# Substitutions in a minibinder against a Klebsiella antirestriction protein

The target was an antirestriction protein from Klebsiella, or possibly one domain of it.

Target sequence: MKVKKIPQRQRMSFLPSLFGGYFLTGESFVFGFMDKYAKDYTGGHYEFMKAENGAMYLKPDNGYYLSLPNYFNEVISADFCGIIATSYALNWLIHKAHIKGNDQLFNLLLDRNQKLNDYIGTFKDKDYDLVKFAIN

The starting point was an 87-residue minibinder: DDEWELYEAIRKKLREAKREADDDDDDDDDEFILRIRVGDPETGEPSTLEAEFDPDDVSLDGFKRLLNFLLSYSNGRFEITVEKVRN

This is the structural model for those sequences.
């Protein structure tokens, strides 16, 4: 499945499209996730990525060694770091939307999460297992 | 530099709005709406972004990146407003 980098003129709409009205919070979660769990991460530029099925994720400028609380400990590509961080952000925001009773946001985030999971489902067995372990 | 000054001004306004909410509201929900109106530099068409957020959930780095983007994106002007969300 092909994945495209979002051009600069379309970056303004990407985050609201991914996280809805909570897009500042979603973006902050991704940055905080990488800051907390990616070894030697010091920030940097993010690209916005969109797959043919509509899956969207933020992509950091490098791969990193991720050390997660579920005992995932691996060197991971920039794309997979971004996919993993975005998956955690979506799941956290889904929970937040549910607690707040914001059904419109909840359904948007569920759709975005499903598309990301469907994209992960197209990975080769080794990559699929790796990413599914990280996000579980 | 100019991005730091703008950031500090917005941060100051957010802290003041939170202080006012604490004085006037017993509710535990301290969410705010940030509204941004900015013109597309290529077409001139206005775009409006709305973000609902709890200041405790939003990082300084996220705000800085948004402000840096707006400063580079806007050949004209952009407008920012911040309001407390009331339940």
């Amino acid at each position: 499945m092909k994945v495209k980098k979002i051009p600069q003129r379309q970056r303004m709409s990407f985050l609201p499209s991914l996280f809805g009205g909570y897009f500042l919070t979603g973006e902050s979660f991704v940055f905080g996730f990488m800051d907390k769990y990616a070894k030697d991460y010091t920030g940097g530029h993010y690209e916005f990525m969109k797959a043919e099925n509509g899956a969207m994720y933020l992509k950091p400028d490098n791969g990193y060694y991720l050390s997660l609380p579920n005992y995932f400990n691996e060197v991971i590509s920039a794309d997979f770091c971004g996919i993993i961080a975005t998956s955690y952000a979506l799941n956290w925001l889904i929970h937040k939307a549910h607690i707040k009773g914001n059904d419109q946001l909840f359904n948007l985030l569920l759709d975005r999460n499903q598309k990301l999971n469907d994209y992960i489902g197209t990975f080769k067995d080794k990559d699929y297992d790796l990413v599914k372990f990280a996000i579980n | 530099d100019d991005e730091w000054e703008l950031y500090e001004a917005i941060r100051k306004k957010l802290r003041e709005a939170k202080r006012e909410a604490d004085d006037d509201d017993d509710d535990d929900d301290d969410e705010f709406i940030l509204r941004i109106r900015v013109g597309d530099p290529e077409t001139g068409e206005p775009s409006t972004l709305e973000a609902e957020f709890d200041p405790d959930d939003v990082s300084l780095d996220g705000f800085k990146r948004l402000l840096n983007f707006l400063l580079s994106y806007s050949n004209g002007r952009f407008e920012i407003t911040v309001e407390k969300v009331r339940n």

The site was largely helical. It offered nonpolar side chains at target Met12, Phe23, Leu24, Phe31 and Trp92, accessible backbone at Gly21, hydroxyl groups at Tyr22 and Ser28, and positive charge at Lys96 and Lys100. The binder met it with its second strand, second helix and loops. All structures and binding effects described here were predicted, and none was measured.

## 1. F69K

According to the model, F69K likely diminished binding relative to the starting design. Phe69, in the binder's second helix, had rested against target Arg11 and Met12. With lysine there, the binder could not be placed reliably. The slender side chain may have been a poor replacement for the ring's broad, flat surface, and its positive charge evidently did not compensate. The starting design remained the running best.

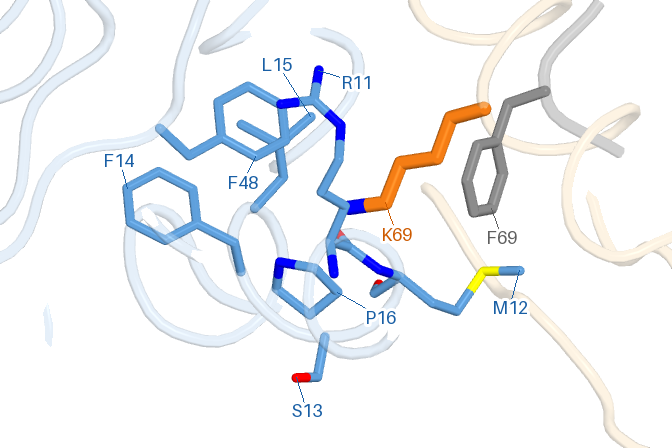
F69K, laid onto the earlier pose near target Arg11, Met12 and Phe48, with the old side chain gray, the new one orange and target residues blue. Here and below, any dashes link polar atoms that lie close in one sampled model; the text follows the consensus of the predictions, so the two can differ.

## 2. L49F, E52K and S59D

Together, L49F, E52K and S59D were expected to lower affinity for the target. In the binder's second strand, Leu49 had contacted target Met12, while Glu52 had made a backbone-to-backbone hydrogen bond with Gly21 and leaned on Tyr22. Binder Ser59, in a loop, had hydrogen-bonded to target Ser28 through both backbone and side chain.

The variant's binding mode was uncertain. Lysine at 52 may have been repelled by target Lys96 and Lys100, but the bulkier Phe49 or charged Asp59 could also have been responsible. None was kept.

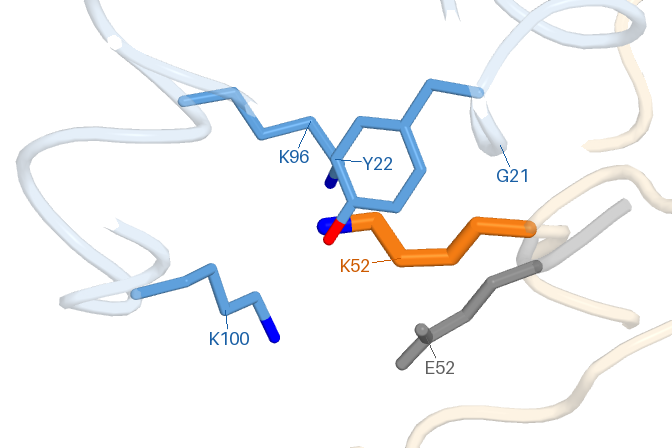
E52K, laid onto the earlier pose near target Gly21, Tyr22, Lys96 and Lys100.

## 3. S59D, D61E and L66I

The S59D, D61E and L66I variant was judged less able to bind in the model, which found no dependable arrangement for it. In the binder's second helix, Asp61 had only grazed target Phe31, and Leu66 had grazed Leu24. The firmest contact at stake was therefore between binder Ser59 and target Ser28. Exchanging a hydroxyl for a carboxylate was a plausible cause, though it was not isolated. The running best was unchanged.

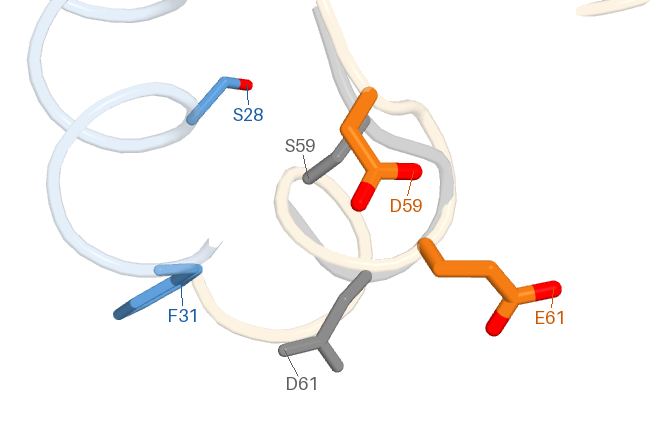
S59D and D61E near target Ser28 and Phe31.

## 4. F69R

From what the model showed, F69R likely enhanced binding by a large margin. Where the binder's phenylalanine had lain against target Arg11 and Met12, arginine formed a salt bridge with Glu27 and contacted Phe48. Binder Leu66 also settled against target Leu24, although Phe53 lost its contact there and the side chain of Ser59 lost its hydrogen bond to target Ser28.

Charge alone could not explain the gain, given the result with lysine. Arginine's longer reach and flat guanidinium group probably let it pair with the glutamate while still offering a surface for packing. This design became the running best.

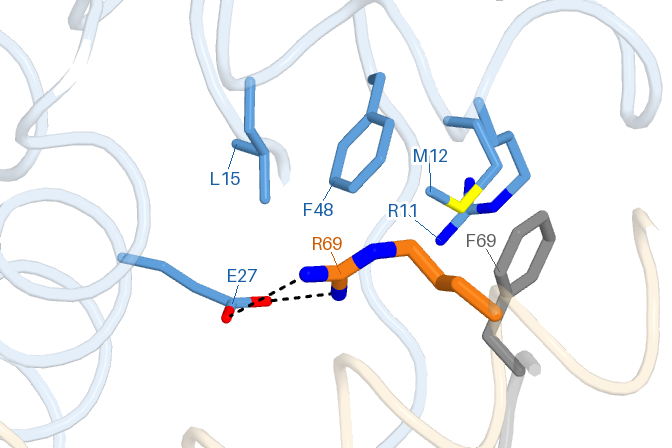
F69R among target Arg11, Met12, Leu15, Glu27 and Phe48.

## 5. E31F

E31F in the binder was expected to lower affinity. Glu31, in a loop, had formed salt bridges with target Lys96 and Lys100, whereas phenylalanine made no lasting contact with the target. As this was the only substitution, it suggested that the lysine pair was better served by negative charge than by a nonpolar ring. Glu31 stayed.

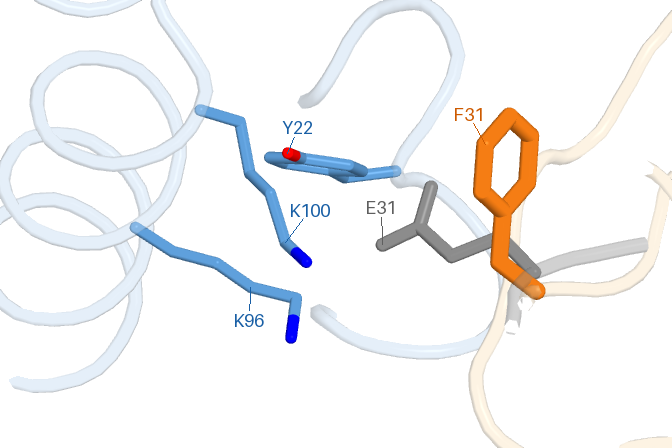
E31F near target Tyr22, Lys96 and Lys100.

## 6. V58D, L66V and Y73W

The V58D, L66V and Y73W variant was predicted to be much less able to bind. The binder's loop residue Val58 had contacted target Leu24 and Thr25. In its second helix, Leu66 had shared Leu24 and Tyr73 had covered Met12.

No convincing complex emerged. Aspartate would have put charge beside a nonpolar patch, valine would have shortened the reach to that patch, and tryptophan would have needed more room. Any of these might have contributed, and all were discarded.

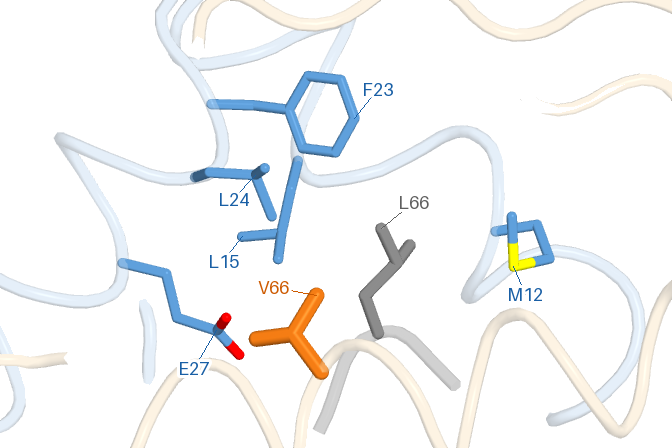
L66V, laid onto the earlier pose near target Met12, Phe23 and Leu24.

## 7. S59D, L70Y and Y73W

By the model's account, S59D, L70Y and Y73W likely diminished binding sharply. Binder Ser59 had held a backbone hydrogen bond to target Ser28, and the helix residues Leu70 and Tyr73 had both touched target Met12. The variant's position on the target could not be established. Enlarging both side chains around one methionine may have crowded it, although Asp59 had also appeared in earlier weakened designs. The F69R design remained the running best.

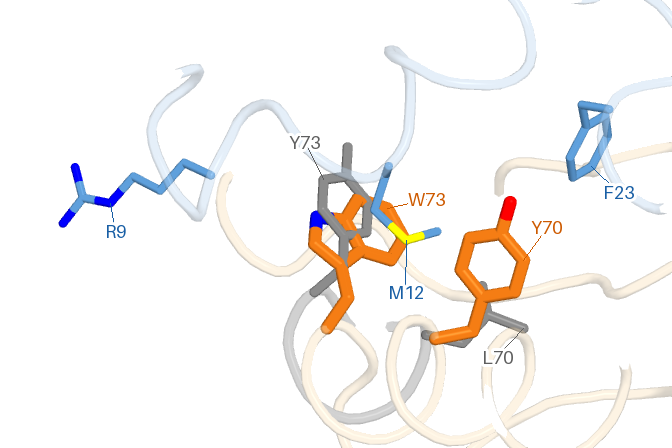
L70Y and Y73W near target Arg9, Met12 and Phe23.

## 8. V38W, L49I and E52T

V38W, L49I and E52T were together expected to raise affinity. In the binder's first strand, Val38 had made no consistent contact, but tryptophan reached target Met12. In the second strand, position 49 shifted from target Met12 to Pro16 and Phe23. Thr52 preserved the backbone hydrogen bond to target Gly21 and the contact with Tyr22. Elsewhere, binder Glu31 came to rest against target Tyr22, and Tyr73 gained hydrogen bonds to the backbone of target Gln8 and Arg9.

Fuller nonpolar coverage may have helped, as may the preference of isoleucine and threonine for strands. Their shares could not be separated, and all three substitutions entered the running best.

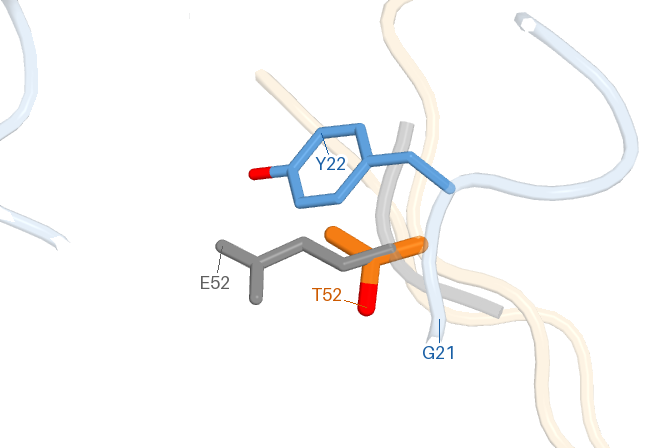
E52T beside target Gly21 and Tyr22.

## 9. E50A, D57L and L66I

The E50A, D57L and L66I variant was modelled as far less able to bind. Binder strand position 50 only brushed target Gly21 and Phe23, before and after. In the loop, Asp57 had contacted target Trp92 and formed a salt bridge with Lys96; leucine kept Trp92 and added Thr25, but could not pair with the lysine. Binder Ile66 retained target Phe23 and Leu24 but lost Met12, and binder Phe63 came away from Leu24.

Both the missing charge pair and the looser packing could have mattered. The set was dropped.

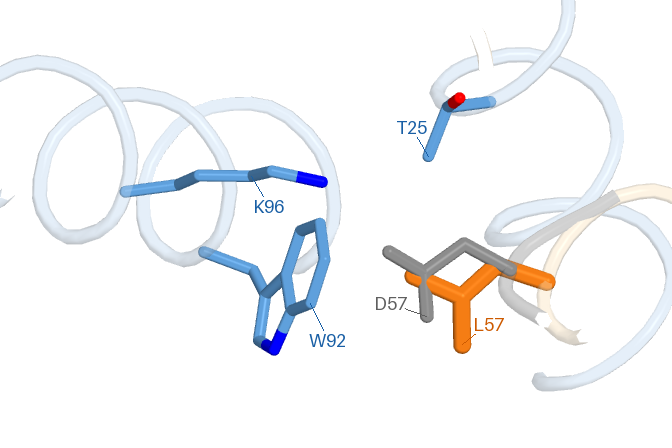
D57L near target Thr25, Trp92 and Lys96.

## 10. Y73N

As far as the model could tell, Y73N likely had no appreciable effect on binding. In the running best, binder Tyr73 had hydrogen-bonded to the target backbone from Gln8 through Arg11 and lain against Arg9 and Met12. Asparagine kept only the Met12 contact. Those hydrogen bonds apparently added little net benefit, perhaps because water could satisfy the same groups. With no gain, tyrosine was retained.

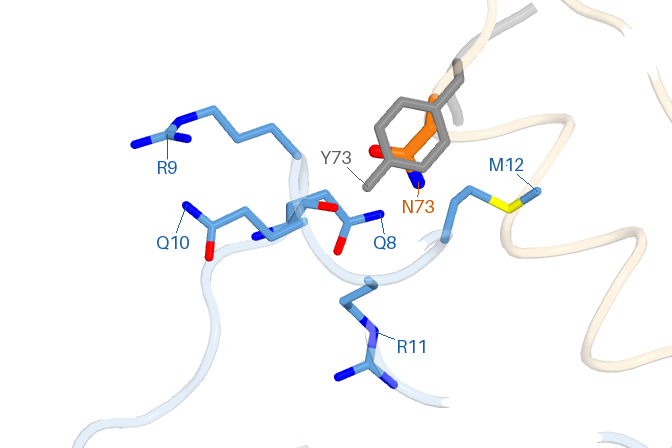
Y73N beside the target stretch from Gln8 to Met12.

## 11. S59T

S59T in the binder was expected to leave affinity essentially intact. The loop's backbone hydrogen bond to target Ser28 persisted. Binder Arg65 gained a hydrogen bond to the backbone of target Gly44, while Tyr73 lost its bond to that of target Arg11. Threonine, also small, neutral and hydroxyl-bearing, seemed to fit about as well as serine. The running best kept Ser59.

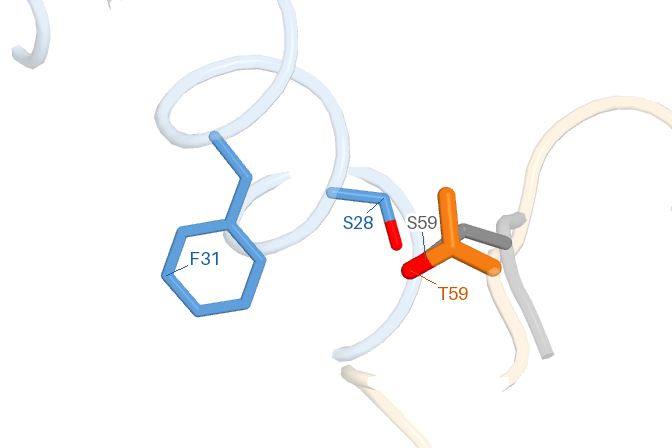
S59T near target Ser28 and Phe31.

## 12. E50Y, G62R and R65S

The E50Y, G62R and R65S variant was predicted to bind far less well, and its placement was unresolved. Binder Glu50 had lain at the fringe of target Gly21 and Phe23. In the binder's second helix, Gly62 had skimmed target Leu24, Glu27 and Ser28, and Arg65 had rested on Glu27 and Phe31.

A glycine facing the target can let a helix approach closely, so arginine at 62 may simply not have fitted. The other substitutions could not be excluded as causes, and none was adopted.

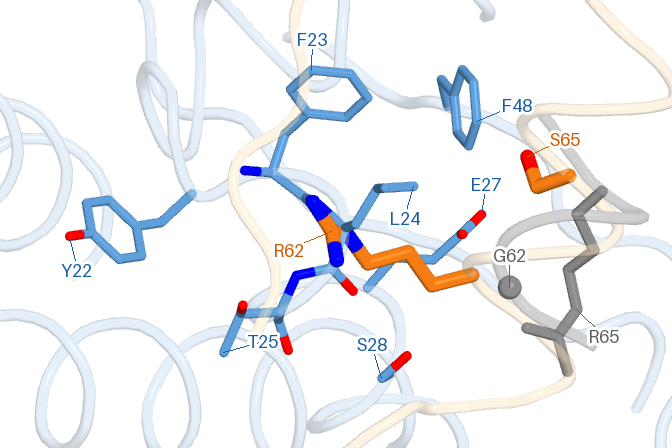
G62R and R65S, laid onto the earlier pose near target Leu24, Glu27 and Ser28.

## 13. E31D, F53K and R69Y

In the model, E31D, F53K and R69Y likely diminished binding greatly, leaving no trustworthy pose. Binder Glu31 had engaged target Tyr22 and Lys100, and the strand residue Phe53 had made only glancing contact with target Thr25. Binder Arg69 had paired with target Glu27 and touched Met12 and Phe48.

Tyrosine could not supply that salt bridge, making it a likely contributor in light of design 4. The shorter Asp31 or newly charged Lys53 may have added to the loss. The running best stood.

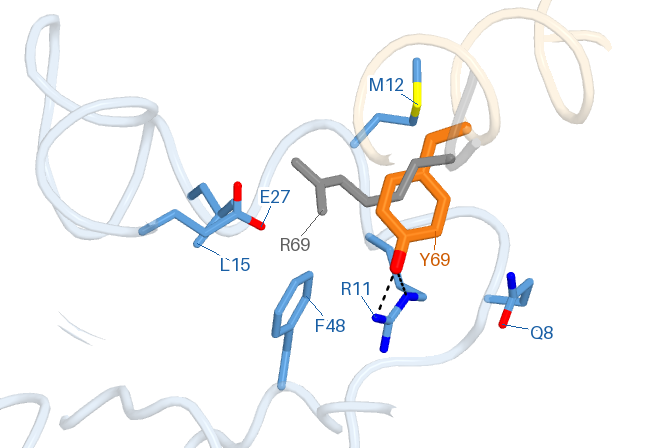
R69Y near target Met12, Glu27 and Phe48.

## 14. D61R, R65N and R77P

D61R, R65N and R77P were jointly expected to raise affinity. In the binder's second helix, Asp61 had lacked a stable contact, but arginine reached target Phe31 and Gly43. Position 65 went from resting on target Glu27 and Phe31 to scarcely meeting them. Loop position 77 had no regular contact in either form. Binder Ser59 regained its side-chain hydrogen bond to target Ser28, while Tyr73 lost its bonds to the backbone of target Gln10 and Arg11.

In effect, an arginine moved one helical turn, perhaps to a better angle on target Phe31. Proline may also have stiffened the loop, and no substitution was tested alone. All three were carried into the running best.

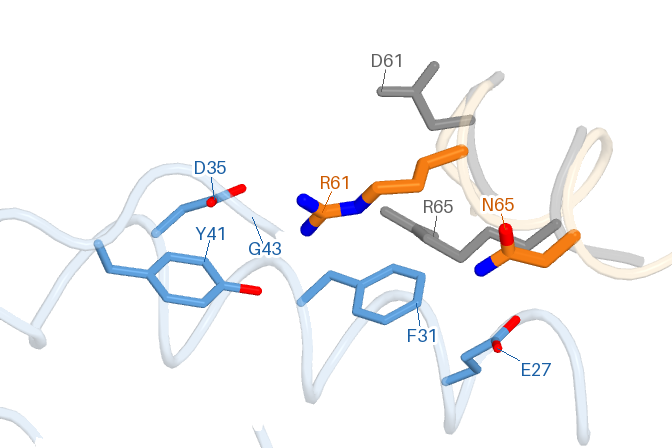
D61R and R65N near target Glu27, Phe31 and Gly43.

## 15. D57V, F63L and L70F

The D57V, F63L and L70F variant was computed to be much less able to bind. Valine at binder position 57 gave up target Trp92 and the Lys96 salt bridge, and only brushed Thr25 and Ser28. In the binder's helix, Leu63 lost the contact that phenylalanine had made with target Leu24. Phe70 contacted target Met12 as leucine had. Charge pairing and packing had again been lost together, so their costs could not be apportioned. The set was rejected.

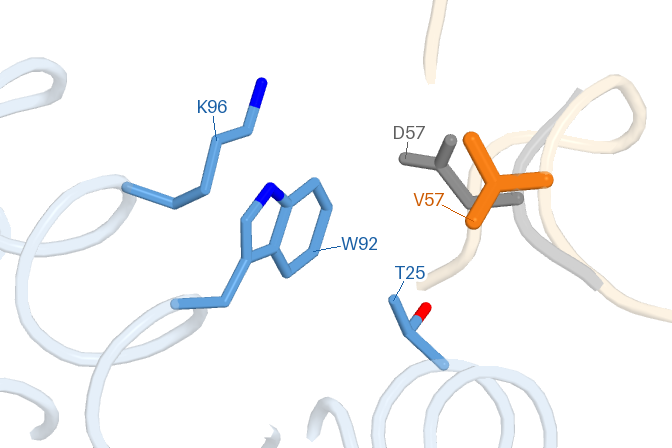
D57V near target Thr25, Trp92 and Lys96.

## 16. D2L, E16K and D57G

From the model's output, D2L, E16K and D57G likely diminished binding. Positions 2 and 16, in the binder's first helix, made no sustained target contact before or after. Gly57 lost target Trp92 and Lys96, remaining only loosely near Thr25 and Ser28. This pointed to Asp57, consistent with the leucine and valine variants, though indirect effects from the first helix remained possible. The running best did not change.

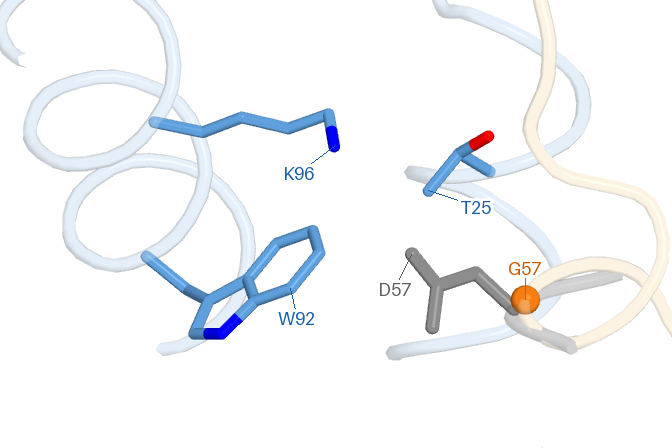
D57G near target Thr25, Trp92 and Lys96.

## The best design and what the target favored

Design 14 was the best overall, carrying V38W, L49I, E52T, D61R, R65N, F69R and R77P. It was predicted to bind far better than the starting design, with a confidently modelled interface.

Final sequence: DDEWELYEAIRKKLREAKREADDDDDDDDDEFILRIRWGDPETGEPSTIEATFDPDDVSLRGFKNLLNRLLSYSNGPFEITVEKVRN

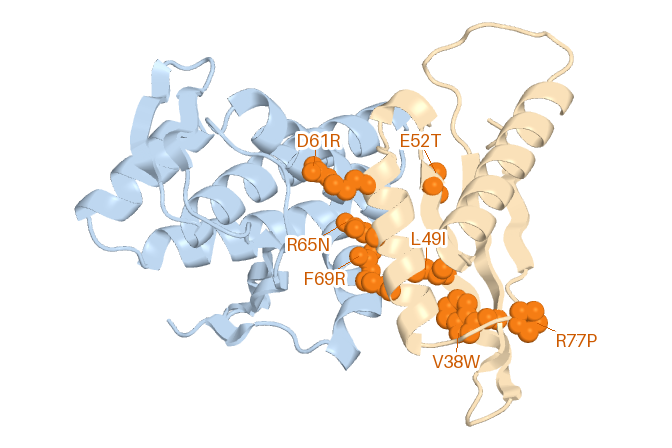
The final complex, with the target pale blue, the binder pale orange and side chains that differ from the start shown as orange spheres.

The predictions most clearly favored arginine at binder position 69, paired with target Glu27 and, in the final model, lying against Arg11 and Met12. They also favored acidic residues facing the target's lysines: Glu31 toward Lys96 and Lys100, and, on less direct evidence, Asp57 toward Lys96 and Trp92.

Nonpolar binder residues carried the center. Ile49, Ala51, Val58, Phe63 and Leu66 covered target Phe23 and Leu24, while Leu70 met Met12. Trp38 came with a predicted gain, but its Met12 contact was not evident in the final interface. Binder position 52 needed its backbone facing target Gly21, position 59 suited serine or threonine beside target Ser28, and Arg61 covered target Phe31. Position 73 tolerated tyrosine or asparagine.

The predictions argued against lysine at binder position 69 and phenylalanine at 31. From combined substitutions only, they also suggested avoiding removal of the acid at 57, charge at 58 or 59, bulk at 62, larger rings at 70 or 73, and smaller or β-branched replacements for Phe63 and Leu66.